Tuning a minibinder against a Sphingomonas oxygenase

The target is a 2OG-Fe(II) oxygenase from Sphingomonas. Its site for the binder consists mostly of loops and mixes nonpolar side chains, exposed backbone and positive charges.

Target sequence: MSGNAPVFIRHDFLDEATADGLLDYALAHREAFQSTRIGIKDRAREDPQNRISVASRDLGPFRPLLNDMVAAGVPEMLTALAMTPISIAKIELEVVAHGDGAFYSRHIDLNPHRQAATIRALSGVYYFHARPRAFSGGALRLYPSATGATDKFINVDPAHNSLAVFPSWVVHEVMPVRCPSNRFEDSRFSVNCWVHVLRKPG

Starting binder sequence: MEISFEELADRLRKRLKEEGDTGKPISIKKEGNIITIQVGDKTIKVDEKILIAGKKFKTKEDLIDFLVDMFFLTRNR

The binder has 77 residues, and every residue named here with a higher number belongs to the target; the rest are the binder's. All structures and outcomes are computer predictions, with nothing measured in a lab. Each round makes its replacements in the best design so far and is judged against it.

1. Is the M70Q, T74G variant going to bind the target worse? Yes, far worse, by prediction. The binder's Met70 and Thr74 both rest against target Trp169, and the variant cannot be placed reliably. A polar glutamine and a glycine probably cover that ring poorly.

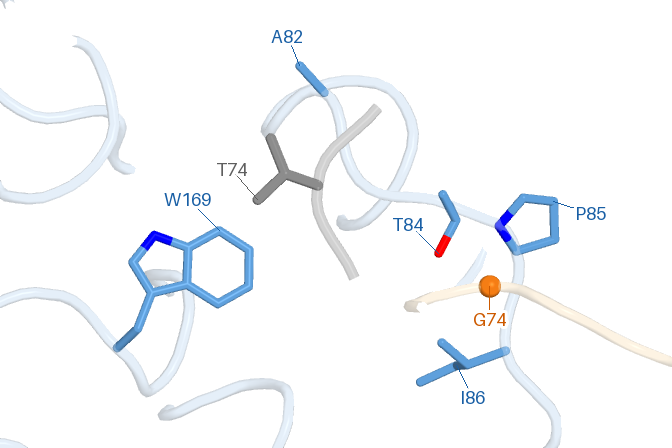
T74G overlaid on the earlier pose, with the old side chain gray, the new residue orange and target residues, including Thr84 and Trp169, blue. The close-ups each come from a single predicted structure, whose polar contacts are dashed; the description keeps to bonds found in a majority of the models.

2. Are D47F and L73A neutral as far as binding goes? No, they are predicted to be very detrimental. Asp47 only grazes target Ser145, but Leu73 nestles against Ala121 and Trp169 while its backbone hydrogen-bonds to Thr84. No trustworthy pose emerges, plausibly because alanine cannot fill the leucine's space.

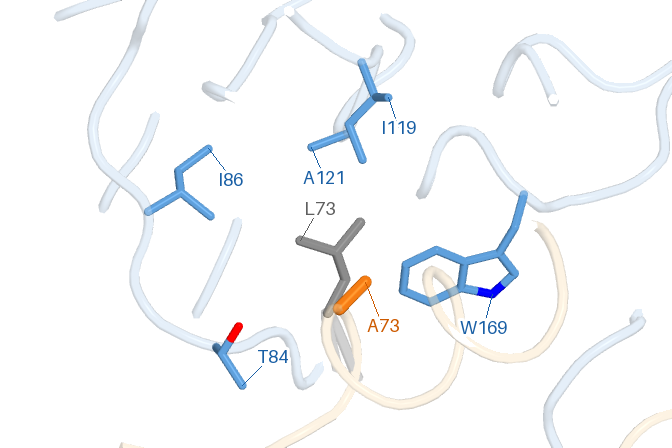
L73A overlaid on the earlier pose, near target Thr84, Ala121 and Trp169.

3. After K55L and D69E, does the binder bind more or less avidly? Apparently neither; predicted binding looks unchanged, and neither replacement is kept. Leu55 retains target Ile108 but loses Pro112. Glu69 gives up the salt bridge to Arg199, but binder Asp65 takes it over, which may compensate.

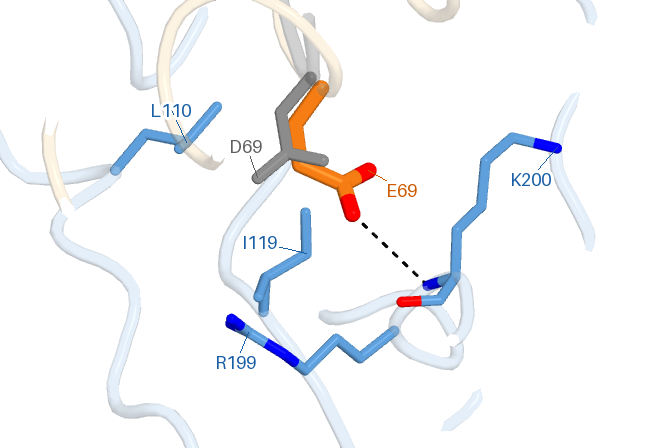
D69E beside target Leu110, Ile119 and Arg199.

4. Do K55Y and M70N impair binding? Yes, predicted binding is impaired. Tyr55 loses the lysine's contacts with target Ile108 and Pro112. Asn70 still touches Trp169 and adds a hydrogen bond to it, perhaps a poor exchange for methionine's nonpolar surface.

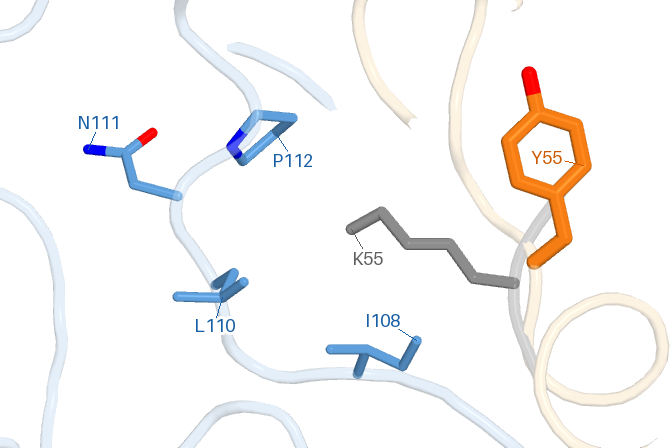
K55Y near target Ile108 and Pro112.

5. Is the interaction likely to be reinforced by G54A and D69Y? Yes, the prediction is a stronger interaction, and both are carried forward. Ala54 settles against target Ile108 and Val171, which glycine only brushes. Tyr69 keeps Ile119, lies along Arg199 and hydrogen-bonds to the Lys200 backbone, while Asp65 inherits the Arg199 salt bridge. The binder thus seems to gain packing without sacrificing charge pairing.

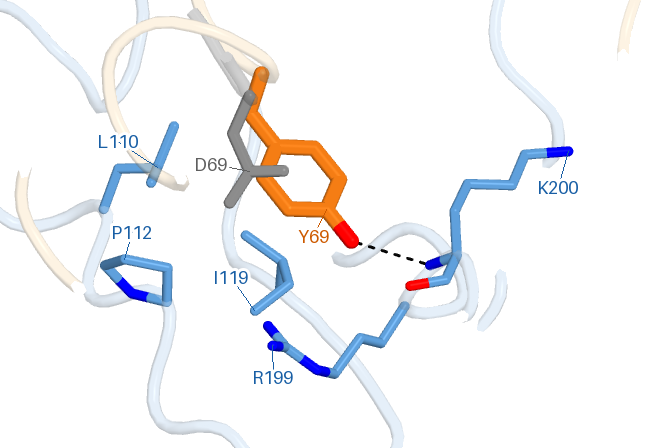
D69Y among target Ile119, Arg199 and Lys200.

6. Are I52K and L63Y an upgrade? Yes, a predicted upgrade, and both join the best design so far. These positions, in the binder's second and third helices, have no lasting target contact before or after, so the contacts do not explain the gain.

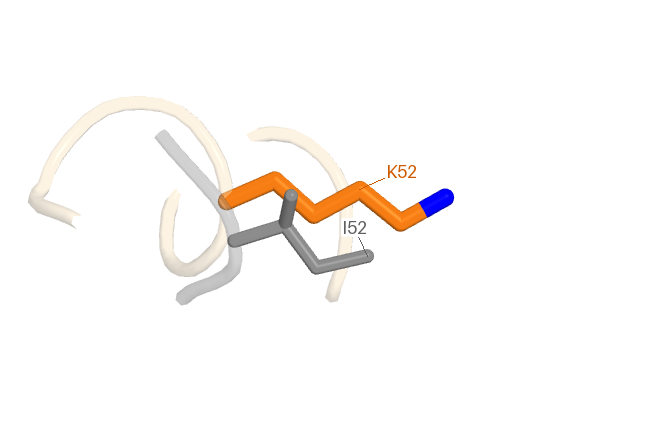
I52K, with no target residue close enough to draw.

7. Is the R15V, I50R variant going to bind worse? Yes, it is expected to. Val15, in the first helix, still touches target Lys200. Arg50 keeps Val171, reaches Tyr143 and hydrogen-bonds to the backbone of Pro144 and Thr150. Those additions may not repay the cost of putting a charge in a nonpolar spot.

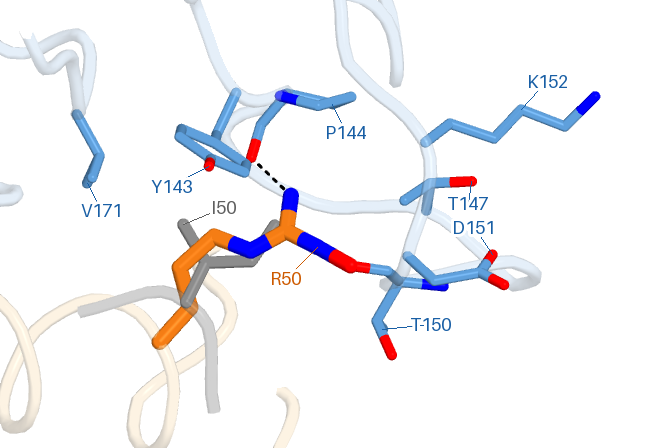
I50R near target Tyr143, Pro144, Thr150 and Val171.

8. Are I50V and K55D neutral for binding? Yes, they are computed as neutral and are left behind. Valine preserves isoleucine's nonpolar contact with target Val171, and loop position 55 has no steady partner here with either charge.

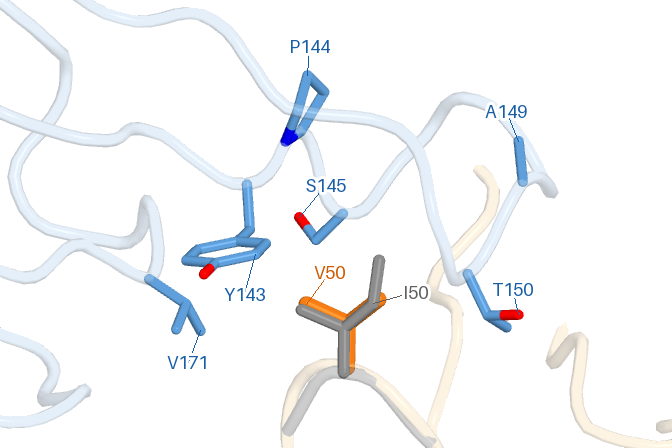
I50V near target Tyr143 and Val171.

9. After K45R and L73K, is binding more or less avid? Much less avid, the prediction suggests. Position 45 stays at the fringe, by target Ser145. Lys73 still meets Trp169 and reaches Ile86, but loses Ala121 and part of the hydrogen bonding to Thr84. A charged side chain probably suits this nonpolar patch badly.

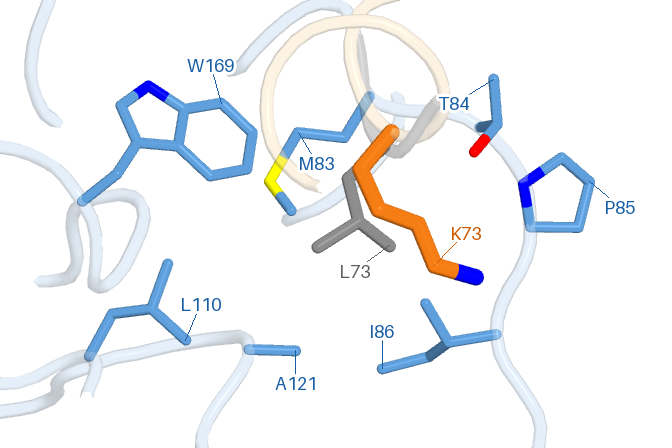
L73K among target Thr84, Ile86, Ala121 and Trp169.

10. Do Y69D and M70F impair binding? Yes, modelled binding is severely impaired. Asp69 regains its salt bridge to target Arg199 but lacks tyrosine's contacts with Leu110 and Lys200. Phe70 stays on Trp169, yet the binder shifts, pulling its Phe66 off that ring and its Phe72 backbone from Thr84. A rigid ring may fit where methionine sits only by displacing its neighbours.

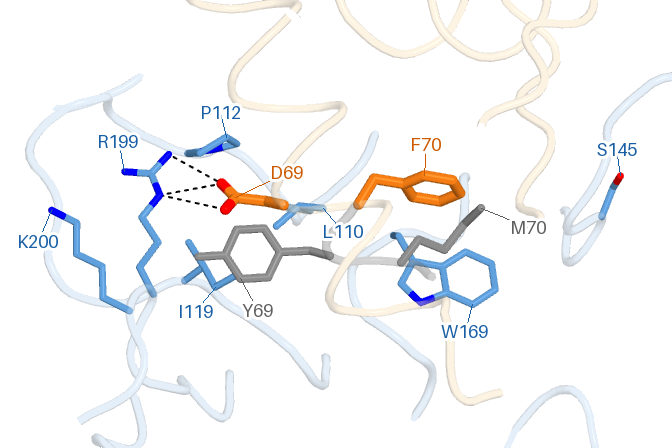
Y69D and M70F near target Leu110, Trp169, Arg199 and Lys200.

11. Are A54V and F66M likely to reinforce the interaction? No, they are predicted to undermine it. Val54 touches the same target residues as alanine, whereas Met66 keeps Leu110 and Trp169 but loses Ile108 and Pro112. Phenylalanine's broad ring probably spans this patch better, though valine could also crowd it.

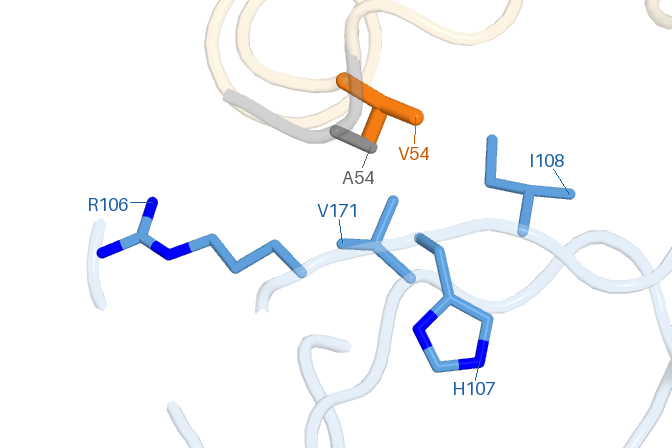
A54V beside target His107, Ile108 and Val171.

12. Are E18R and I50L an upgrade? No, more of a predicted sidegrade, so neither is adopted. Position 18 gives up only a glancing contact with target Pro201. Leu50 keeps Val171 and adds Tyr143, again suggesting that several aliphatic side chains serve here.

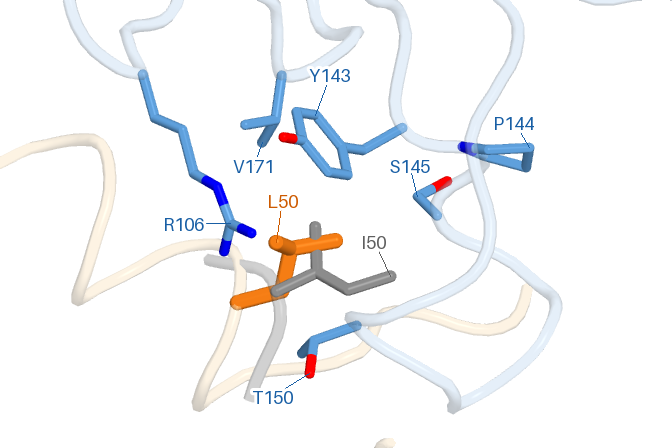
I50L beside target Tyr143 and Val171.

13. Is the A54S, M70F variant going to bind worse? Yes, far worse, as modelled. Ser54 retains target His107 but loses Ile108 and Val171, while position 70 moves from Trp169 to Ala146. As in round 10, the binder shifts and Phe66 leaves Trp169, which casts suspicion on the shared M70F without isolating it.

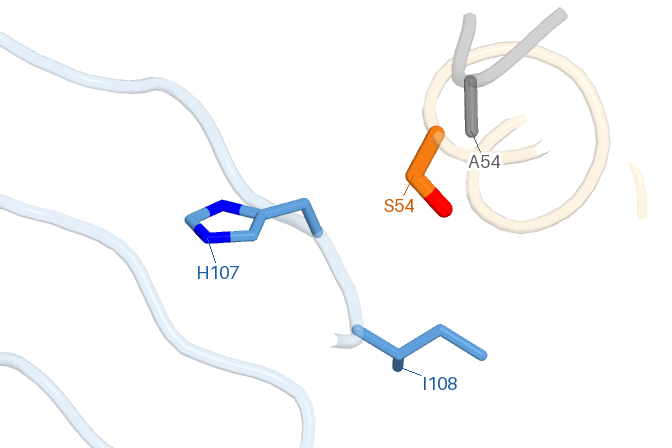
A54S near target His107 and Ile108, with the old binder overlaid on the new pose.

14. Are K45T and A54G neutral for binding? Yes, neutral by prediction, so the best design so far stands. Position 45 remains peripheral. Gly54 trades alanine's packing for a backbone hydrogen bond with target Ile108. This hints that Tyr69 matters more than Ala54 in round 5.

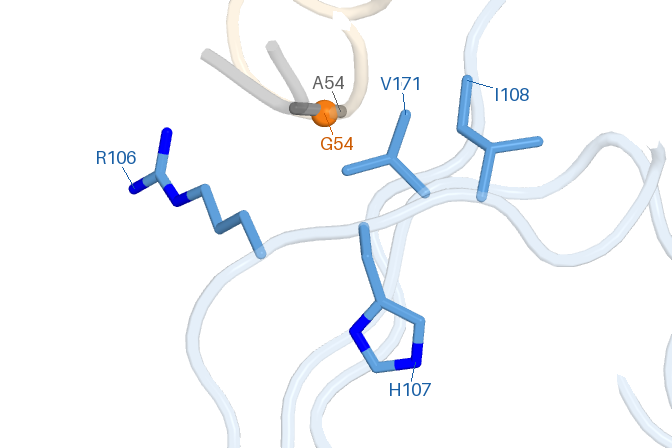
A54G near target His107, Ile108 and Val171.

15. After R15M and F57H, does the binder hold on more or less avidly? Less avidly, it seems from the prediction. Met15 keeps target Lys200, and His57 turns a faint loop contact with Asn111 into a hydrogen bond. However, binder Phe66 loses Pro112 and binder Arg11 nears the like-charged Arg199, either of which could outweigh that bond.

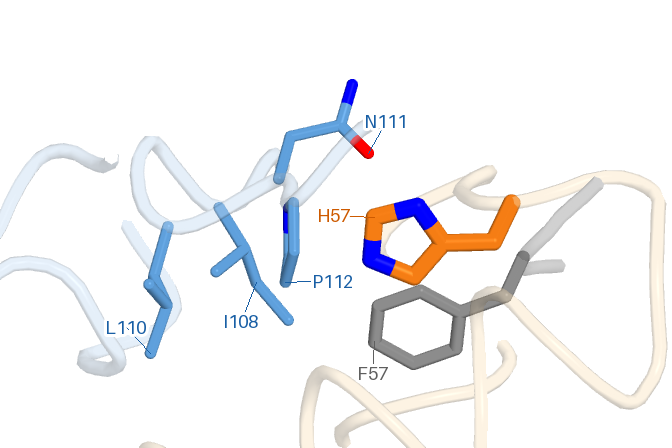
F57H near target Ile108, Asn111 and Pro112.

16. Do D47S and F57L impair binding? Yes, computed binding suffers. Both positions start with only faint contacts; afterwards Ser47 bonds backbone to backbone with target Ser145, and Leu57 leans on Ile108. Phe66 again loses Pro112, so Phe57 may help indirectly by keeping the interface in shape.

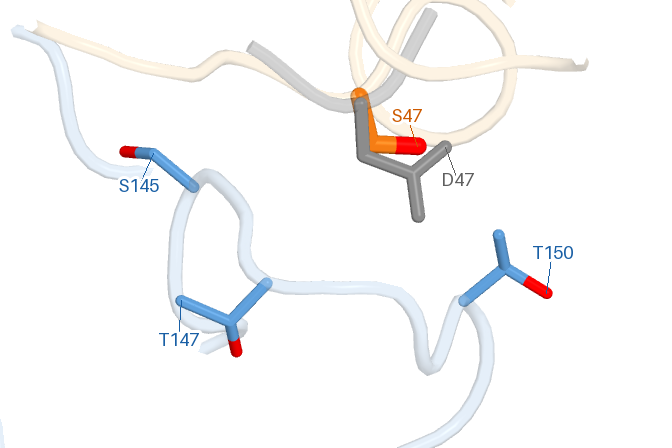
D47S near target Ser145, Thr147 and Thr150.

17. Is the interaction likely to be reinforced by K14Y and D62W? No, it is predicted to be greatly undermined. Tyr14 loses a marginal contact with target Gly202. Unlike the peripheral aspartate, Trp62 presses on Ile108 and Pro112 and hydrogen-bonds to the Leu110 backbone. Its bulk may wedge the binder aside, since the pose changes, Ala54 loses His107 and Val171, and Phe66 loses Pro112.

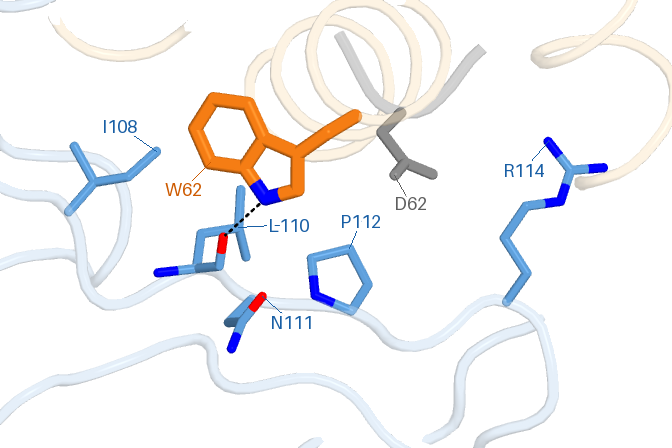
D62W among target Ile108, Leu110 and Pro112.

The best design overall comes from round 6. It carries I52K, G54A, L63Y and D69Y and is predicted to bind far better than the starting design, with a confidently modelled interface.

Final sequence: MEISFEELADRLRKRLKEEGDTGKPISIKKEGNIITIQVGDKTIKVDEKILKAAKKFKTKEDYIDFLVYMFFLTRNR

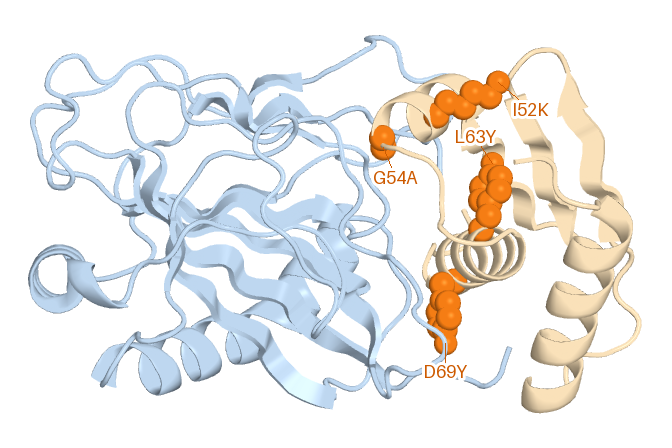
The final complex, with the target pale blue, the binder pale orange and the replaced side chains as orange spheres.

The predictions favor a binder whose third helix lays nonpolar side chains around target Trp169: a phenylalanine at 66, a flexible methionine at 70 and a leucine at 73. Beside them, Tyr69 covers Leu110 and Ile119 and bonds to the Lys200 backbone, while the acidic Asp65 pairs with Arg114 and Arg199. The backbones of binder Phe72, Leu73 and Arg75 fasten onto the target loop from Ala82 to Thr84.

On the second helix, they favor an aliphatic residue at 50 against Val171 and alanine or glycine at 54. Lys52 and Tyr63 are worth keeping as a pair, as is Phe57, whereas position 55 accepts leucine or aspartate. Because replacements come in pairs, individual blame is an inference, but the predictions argue against polar or aromatic residues at 70, a small or charged residue at 73, arginine at 50 and great bulk at 62. Above all, they discourage new contacts at the edge that come at the expense of the central nonpolar packing.